# Substitutions in a minibinder against a *Shewanella* DUF2787 protein

The target is a DUF2787 domain-containing protein from *Shewanella*, and the sequence used here may represent a single domain of it. Its binding site is assembled from helices, strands and loops.

Target sequence: MKITLKRPQTPAMPSELYTLINQVLMTAEPKSSNAITLNFRDPEYSAEAGGFHPVEIRLEKQDAHWRMVYMTDFAFHGYPIPELIKDIDICFNSNQVYSSLCGWMCPQECKELIKLFIENFISYHSMDVYQVRVSHD

Starting binder, 71 residues: SDLEEYLEKVSEAKTPREVAFVLFEFLEEHGFPSSAEIAIAKIEFLNNLPLPEFKQRVKLLMKILKKRQEQ

The site includes hydrophobic target residues such as I88, L101, C102, L113 and L116, the acids D73, D87, E109 and E112, and the aromatic side chains of F52, H53 and Y124. The starting binder meets it mainly through helix 4.

Everything said here about binding, structures and outcomes alike, is computed rather than measured. Each step modifies the best design so far, called the template, and is judged against it. Substitutions are always in the binder.

## Step 1: F45→G/N48→T

F45→G/N48→T is predicted to strengthen binding and becomes the template. In helix 3, N48 only grazes the target around G50 and H53, whereas T48 forms a backbone-to-backbone hydrogen bond with target G51. Position 45 has no lasting contact before or after. The helix end may sit better against the target loop, but neither substitution can be credited alone.

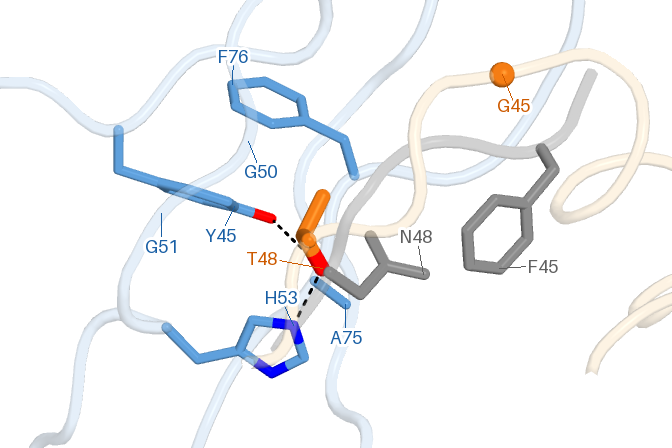
N48→T and F45→G, with old side chains gray, new ones orange, and target residues, including Y45, G51 and H53, blue. Throughout, dashed lines are the polar contacts of just the one model drawn; the text goes by what most predictions agree on, which may be fewer bonds.

## Step 2: R57→F

With R57→F, the modelled interaction gets much weaker. R57, in helix 4, forms salt bridges with target D73 and D87; phenylalanine instead lies against target L113, L116 and F117. This hydrophobic contact apparently cannot compensate for depriving the carboxylates of their positive partner.

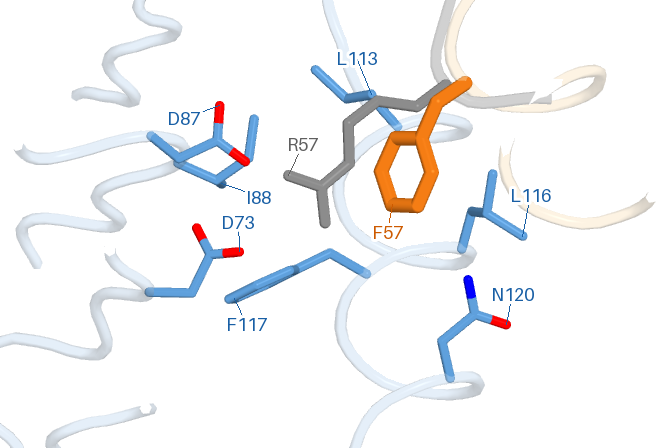
R57→F among target D73, D87, L113, L116 and F117.

## Step 3: I38→R/R68→Y

I38→R/R68→Y ranks far lower. I38 in helix 3 rests on target H77, S100 and L101, while arginine merely brushes the latter two. In helix 4, tyrosine replaces the R68 salt bridge to target E109 with a hydrogen bond and gives up the bonds to the backbone of target C102 and W104. Either loss could account for the decline.

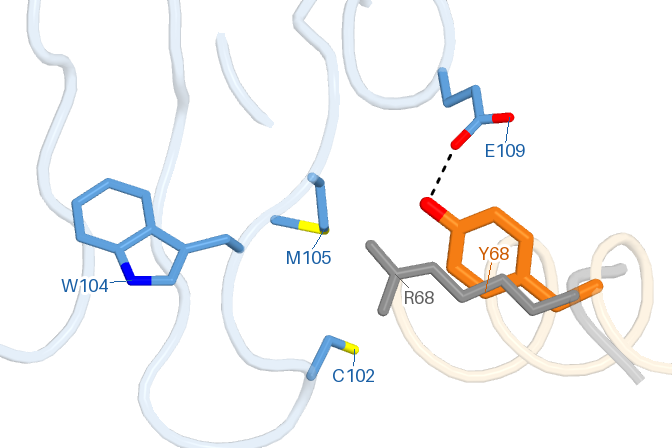
R68→Y beside target C102, W104 and E109.

## Step 4: L49→Y

L49→Y leaves predicted binding about the same, so leucine stays. Both side chains reach from the loop before helix 4 to target H53. Tyrosine adds a hydrogen bond to target D87, but binder I38 leaves target H77 and binder E53 loses its hydrogen bond to target N120. Gain and losses may cancel.

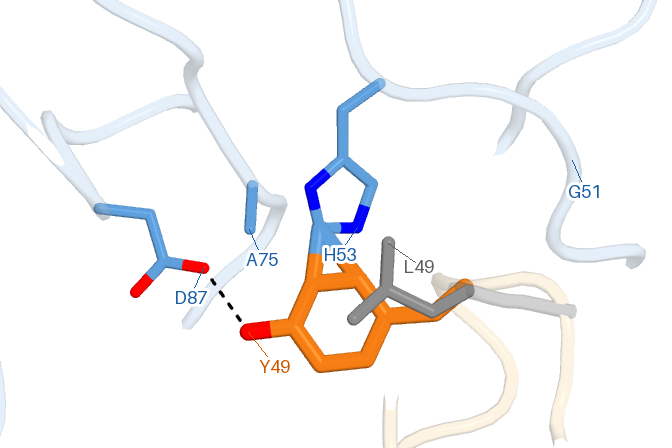
L49→Y near target H53 and D87.

## Step 5: E53→L/R57→K

The E53→L/R57→K variant is a far poorer predicted binder. Leucine cannot supply the hydrogen bonds that E53, in helix 4, makes with target N120 and Y124. Lysine retains the salt bridge to target D87 but not to D73, plausibly because its amine spans less than a guanidinium group. Binder L49 and P50 also lose their hold on target H53 and F52.

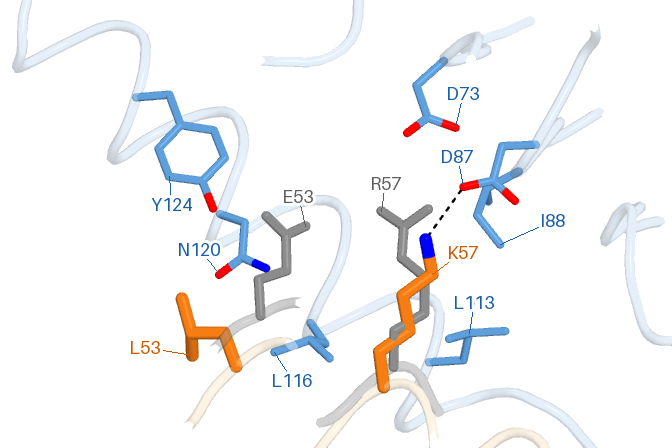
E53→L and R57→K with target D73, D87, N120 and Y124.

## Step 6: L61→Y

L61→Y ranks level with the template and is not retained. Tyrosine preserves this helix 4 position's contact with target L101 and C102 and extends to L113, while other contacts come and go. There seems to be room for a ring here, though no net advantage.

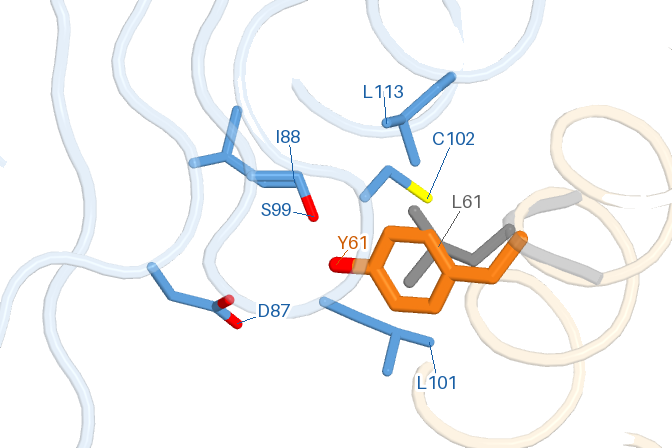
L61→Y against target L101, C102 and L113.

## Step 7: Q56→M

Q56→M makes little difference by the score, and glutamine remains. Either residue leans from helix 4 onto target L116, suggesting that a flexible chain of this length serves whether its tip is polar or not.

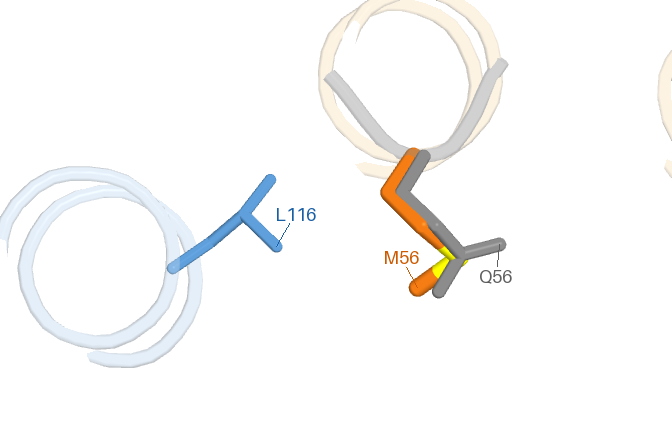
Q56→M next to target L116.

## Step 8: N47→T/L61→I

N47→T/L61→I ranks higher and is carried forward. Isoleucine meets target L101 and C102 as leucine does, and position 47 in helix 3 loses a marginal approach to target G50. The binder shifts as a whole, bringing its K42, L46 and T48 against target S100, L101 and A47, respectively, while its L23 and I38 lose contacts. The benefit may lie in this repositioning, which either substitution could cause.

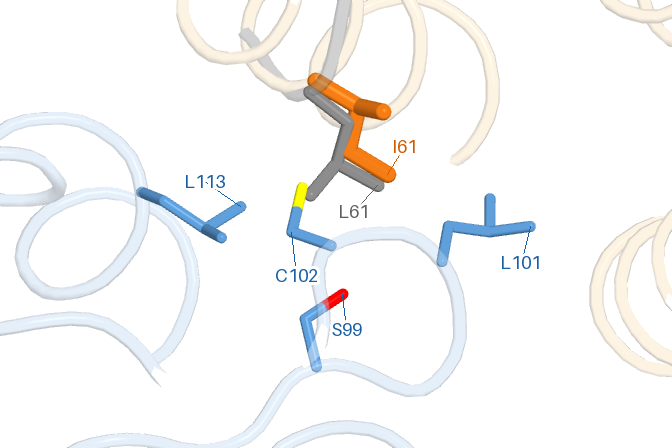
L61→I with target L101, C102 and L113.

## Step 9: E53→S/I61→V

E53→S/I61→V is predicted to weaken binding greatly. The short serine hardly reaches target N120 and Y124, and the hydrogen bond to Y124 disappears. Valine still contacts target L101 and C102, but the binder moves and its T48 loses a hydrogen bond to target Y45. Removal of the glutamate is a likely cause, although valine may contribute.

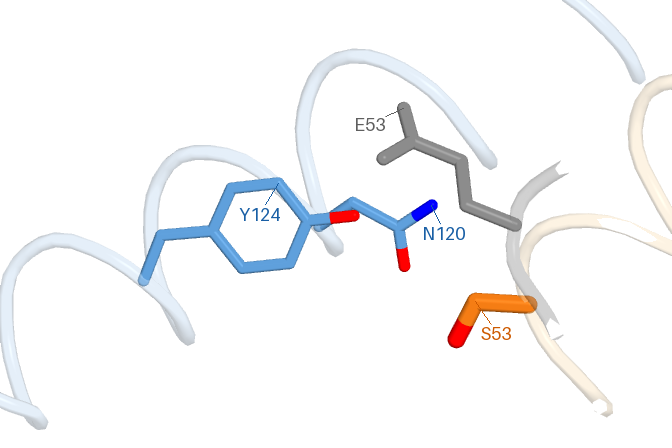
E53→S facing target N120 and Y124.

## Step 10: L49→S/E53→I

By the score, L49→S/E53→I is far inferior. Serine hydrogen-bonds to target H53 but lacks leucine's packing there, and neighbouring binder T48 loses contacts with target Y45 and H53. Isoleucine touches target Y124 without hydrogen-bonding to it. Each position thus keeps only part of its interaction, which may explain the result.

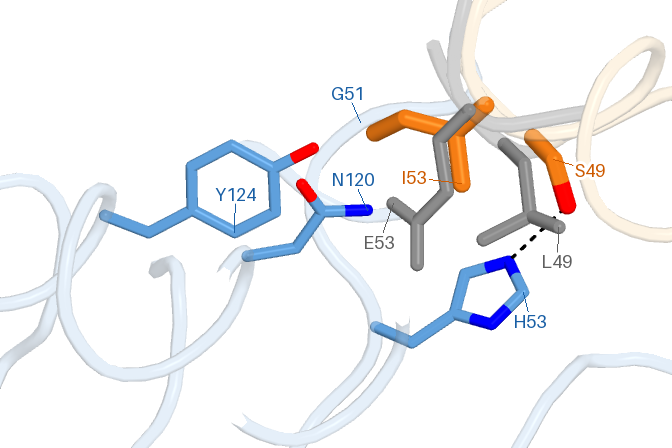
L49→S and E53→I with target H53, N120 and Y124.

## Step 11: R57→L/I64→E

R57→L/I64→E falls far lower in rank. No reliable placement of the binder emerges, so its new contacts are unknown. In the template, R57 pairs with target D73 and D87, and I64 in helix 4 nestles among target C102, M105, C110 and L113. Removing a complementary charge while putting an acid into a nonpolar patch is plausibly costly at both sites.

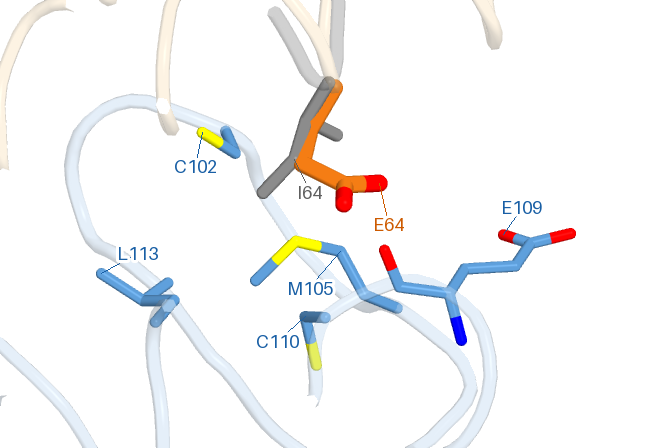
I64→E with target C102, M105, C110 and L113.

## Step 12: V58→A

V58→A gives a better predicted binder and becomes the template. Neither residue at this helix 4 position engages the target steadily. Elsewhere, binder I43 replaces L46 against target L101, and binder T48 parts from target G50. Direct contacts do not explain the gain; a smaller side chain may let the binder's helices settle differently.

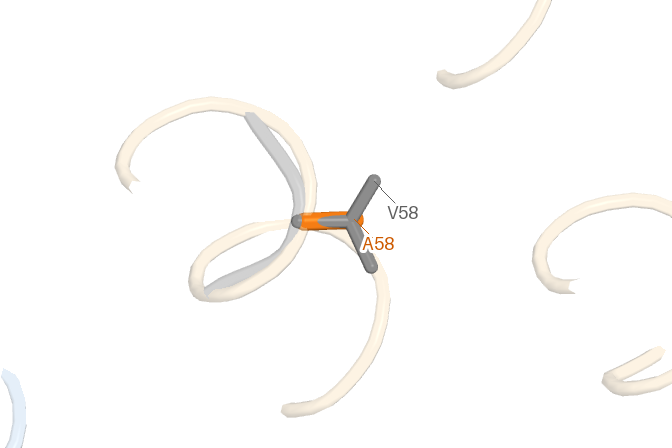
V58→A, with no target residue near enough to be drawn.

## Step 13: A41→G/E44→R

After A41→G/E44→R, the modelled interaction is essentially unchanged, and the template stands. Glycine gives up most of alanine's contact with target H77, while position 44 has no regular partner with either charge. These helix 3 side chains appear to contribute little.

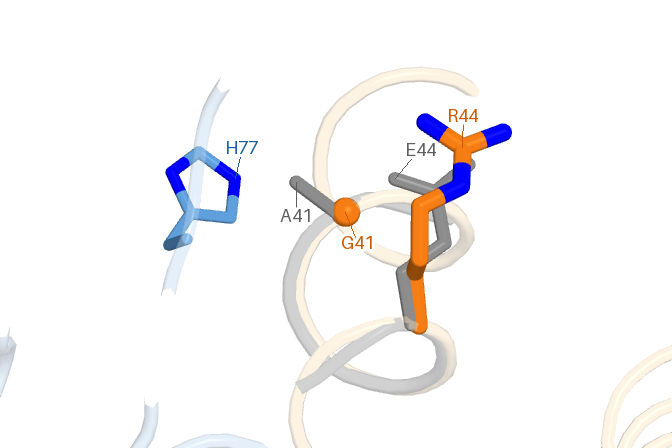
A41→G and E44→R with target H77.

## Step 14: E44→R/R68→Q

E44→R/R68→Q ranks about equally and is not adopted. Position 44 again stays clear of the target. Glutamine hydrogen-bonds to target E109, replacing arginine's salt bridge and its bonds to the backbone of target C102 and W104. R68 therefore seems replaceable, which points to I38→R or the bulky tyrosine as the difficulty in step 3.

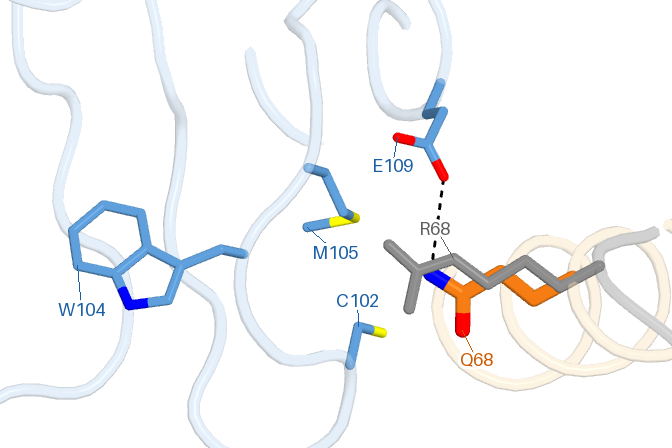
R68→Q beside target C102, W104 and E109.

## Step 15: L60→V/L65→F

L60→V/L65→F is superior by the score, and both helix 4 substitutions enter the template. Valine maintains contact with target E112, L113 and L116. Phenylalanine covers target L101 as well as C102, where leucine reaches only C102. Binder F32 also meets target L101, and binder K42 gains a hydrogen bond to the backbone of target S100. Fuller burial of this hydrophobic patch is a reasonable explanation, though the substitutions are not tested separately.

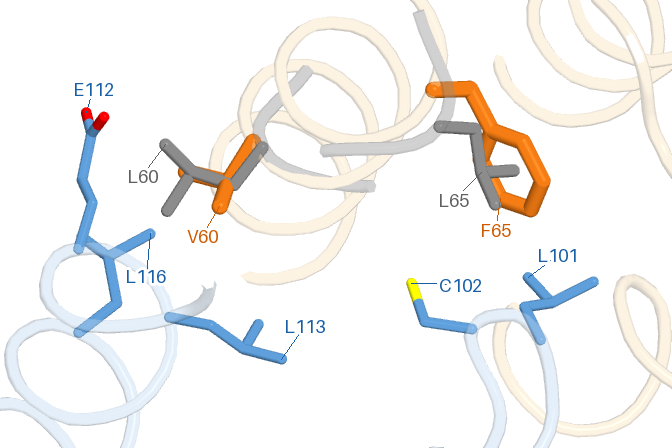
L60→V and L65→F with target L101, C102, E112, L113 and L116.

## Step 16: I43→M/L46→Y

The modelled interaction gets weaker with I43→M/L46→Y, both in helix 3. Methionine abandons isoleucine's contact with target L101. Tyrosine, replacing a loosely engaged leucine, lies on that residue and hydrogen-bonds to target S100. However, binder F32 and K42 lose their contacts in this target loop, so the new interactions may displace better ones.

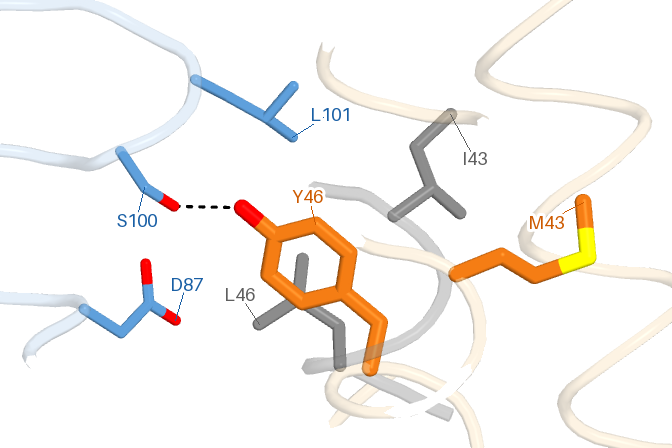
I43→M and L46→Y near target D87, S100 and L101.

## Step 17: L49→V/I64→L

L49→V/I64→L yields a much poorer predicted binder. Valine still touches target H53, but the backbone hydrogen bonds from binder positions 48 and 49 to that histidine vanish. Leucine at 64 keeps target M105, E109 and C110 and loses C102. Both substitutions preserve hydrophobicity, so side-chain shape probably matters at one or both positions.

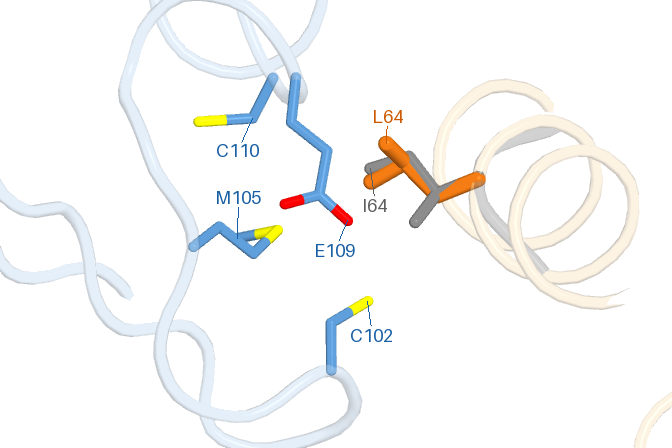
I64→L among target C102, M105, E109 and C110.

## Step 18: K42→L/R57→Y

K42→L/R57→Y is predicted to weaken binding sharply. Leucine stays against target S100 and L101 but loses lysine's hydrogen bond to the S100 backbone. Tyrosine contacts target I88, L113 and L116 and forfeits the salt bridges to D73 and D87. The resemblance to step 2 suggests that position 57 accounts for much of the loss.

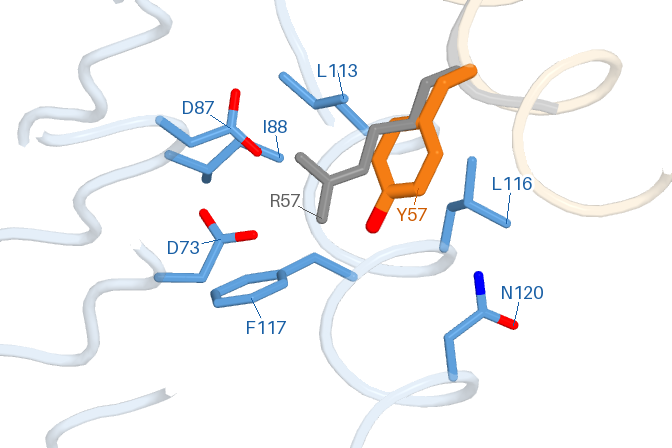
R57→Y among target D73, D87, I88, L113 and L116.

## The resulting design

The best design is the template from step 15, carrying F45→G/N47→T/N48→T/V58→A/L60→V/L61→I/L65→F. It ranks far higher than the starting binder, and its interface is predicted with confidence.

Final sequence: SDLEEYLEKVSEAKTPREVAFVLFEFLEEHGFPSSAEIAIAKIEGLTTLPLPEFKQRAKVIMKIFKKRQEQ

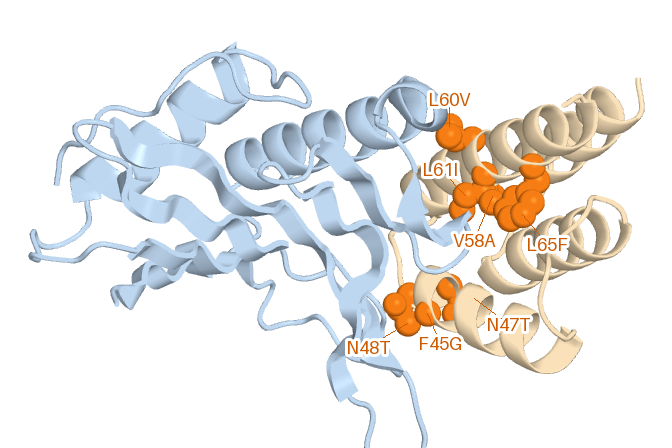
The final complex, with the target pale blue, the binder pale orange and side chains that differ from the start as orange spheres.

## What the target wants from a binder

The predictions most clearly favor arginine at binder position 57, bridging target D73 and D87. They also favor glutamate at 53, hydrogen-bonded to target Y124. Every variant lacking either ranks far lower, although only R57→F isolates the effect.

Along the rest of helix 4, they favor fitted hydrophobic side chains: V60 against target L113 and L116, I61 and F65 over target L101 and C102, and I64 between target C102, M105 and C110. Binder F32, K42 and I43 further enclose target L101, with the lysine also bonding to the backbone of target S100. At the end of helix 3 and just beyond, T48 and L49 provide hydrogen bonds and packing around target G51 and H53. Away from direct contact, alanine is preferred to valine at binder position 58.

Binder positions 41, 44 and 56 tolerate the substitutions tried, as do 49 and 61 for tyrosine and 68 for glutamine, without predicted gain. The main thing to avoid is exchanging the polar interactions at 53 and 57 for hydrophobic contact. On the less certain evidence of paired substitutions, the predictions also discourage shortening L49, replacing I64, and disturbing the helix 3 residues around target L101.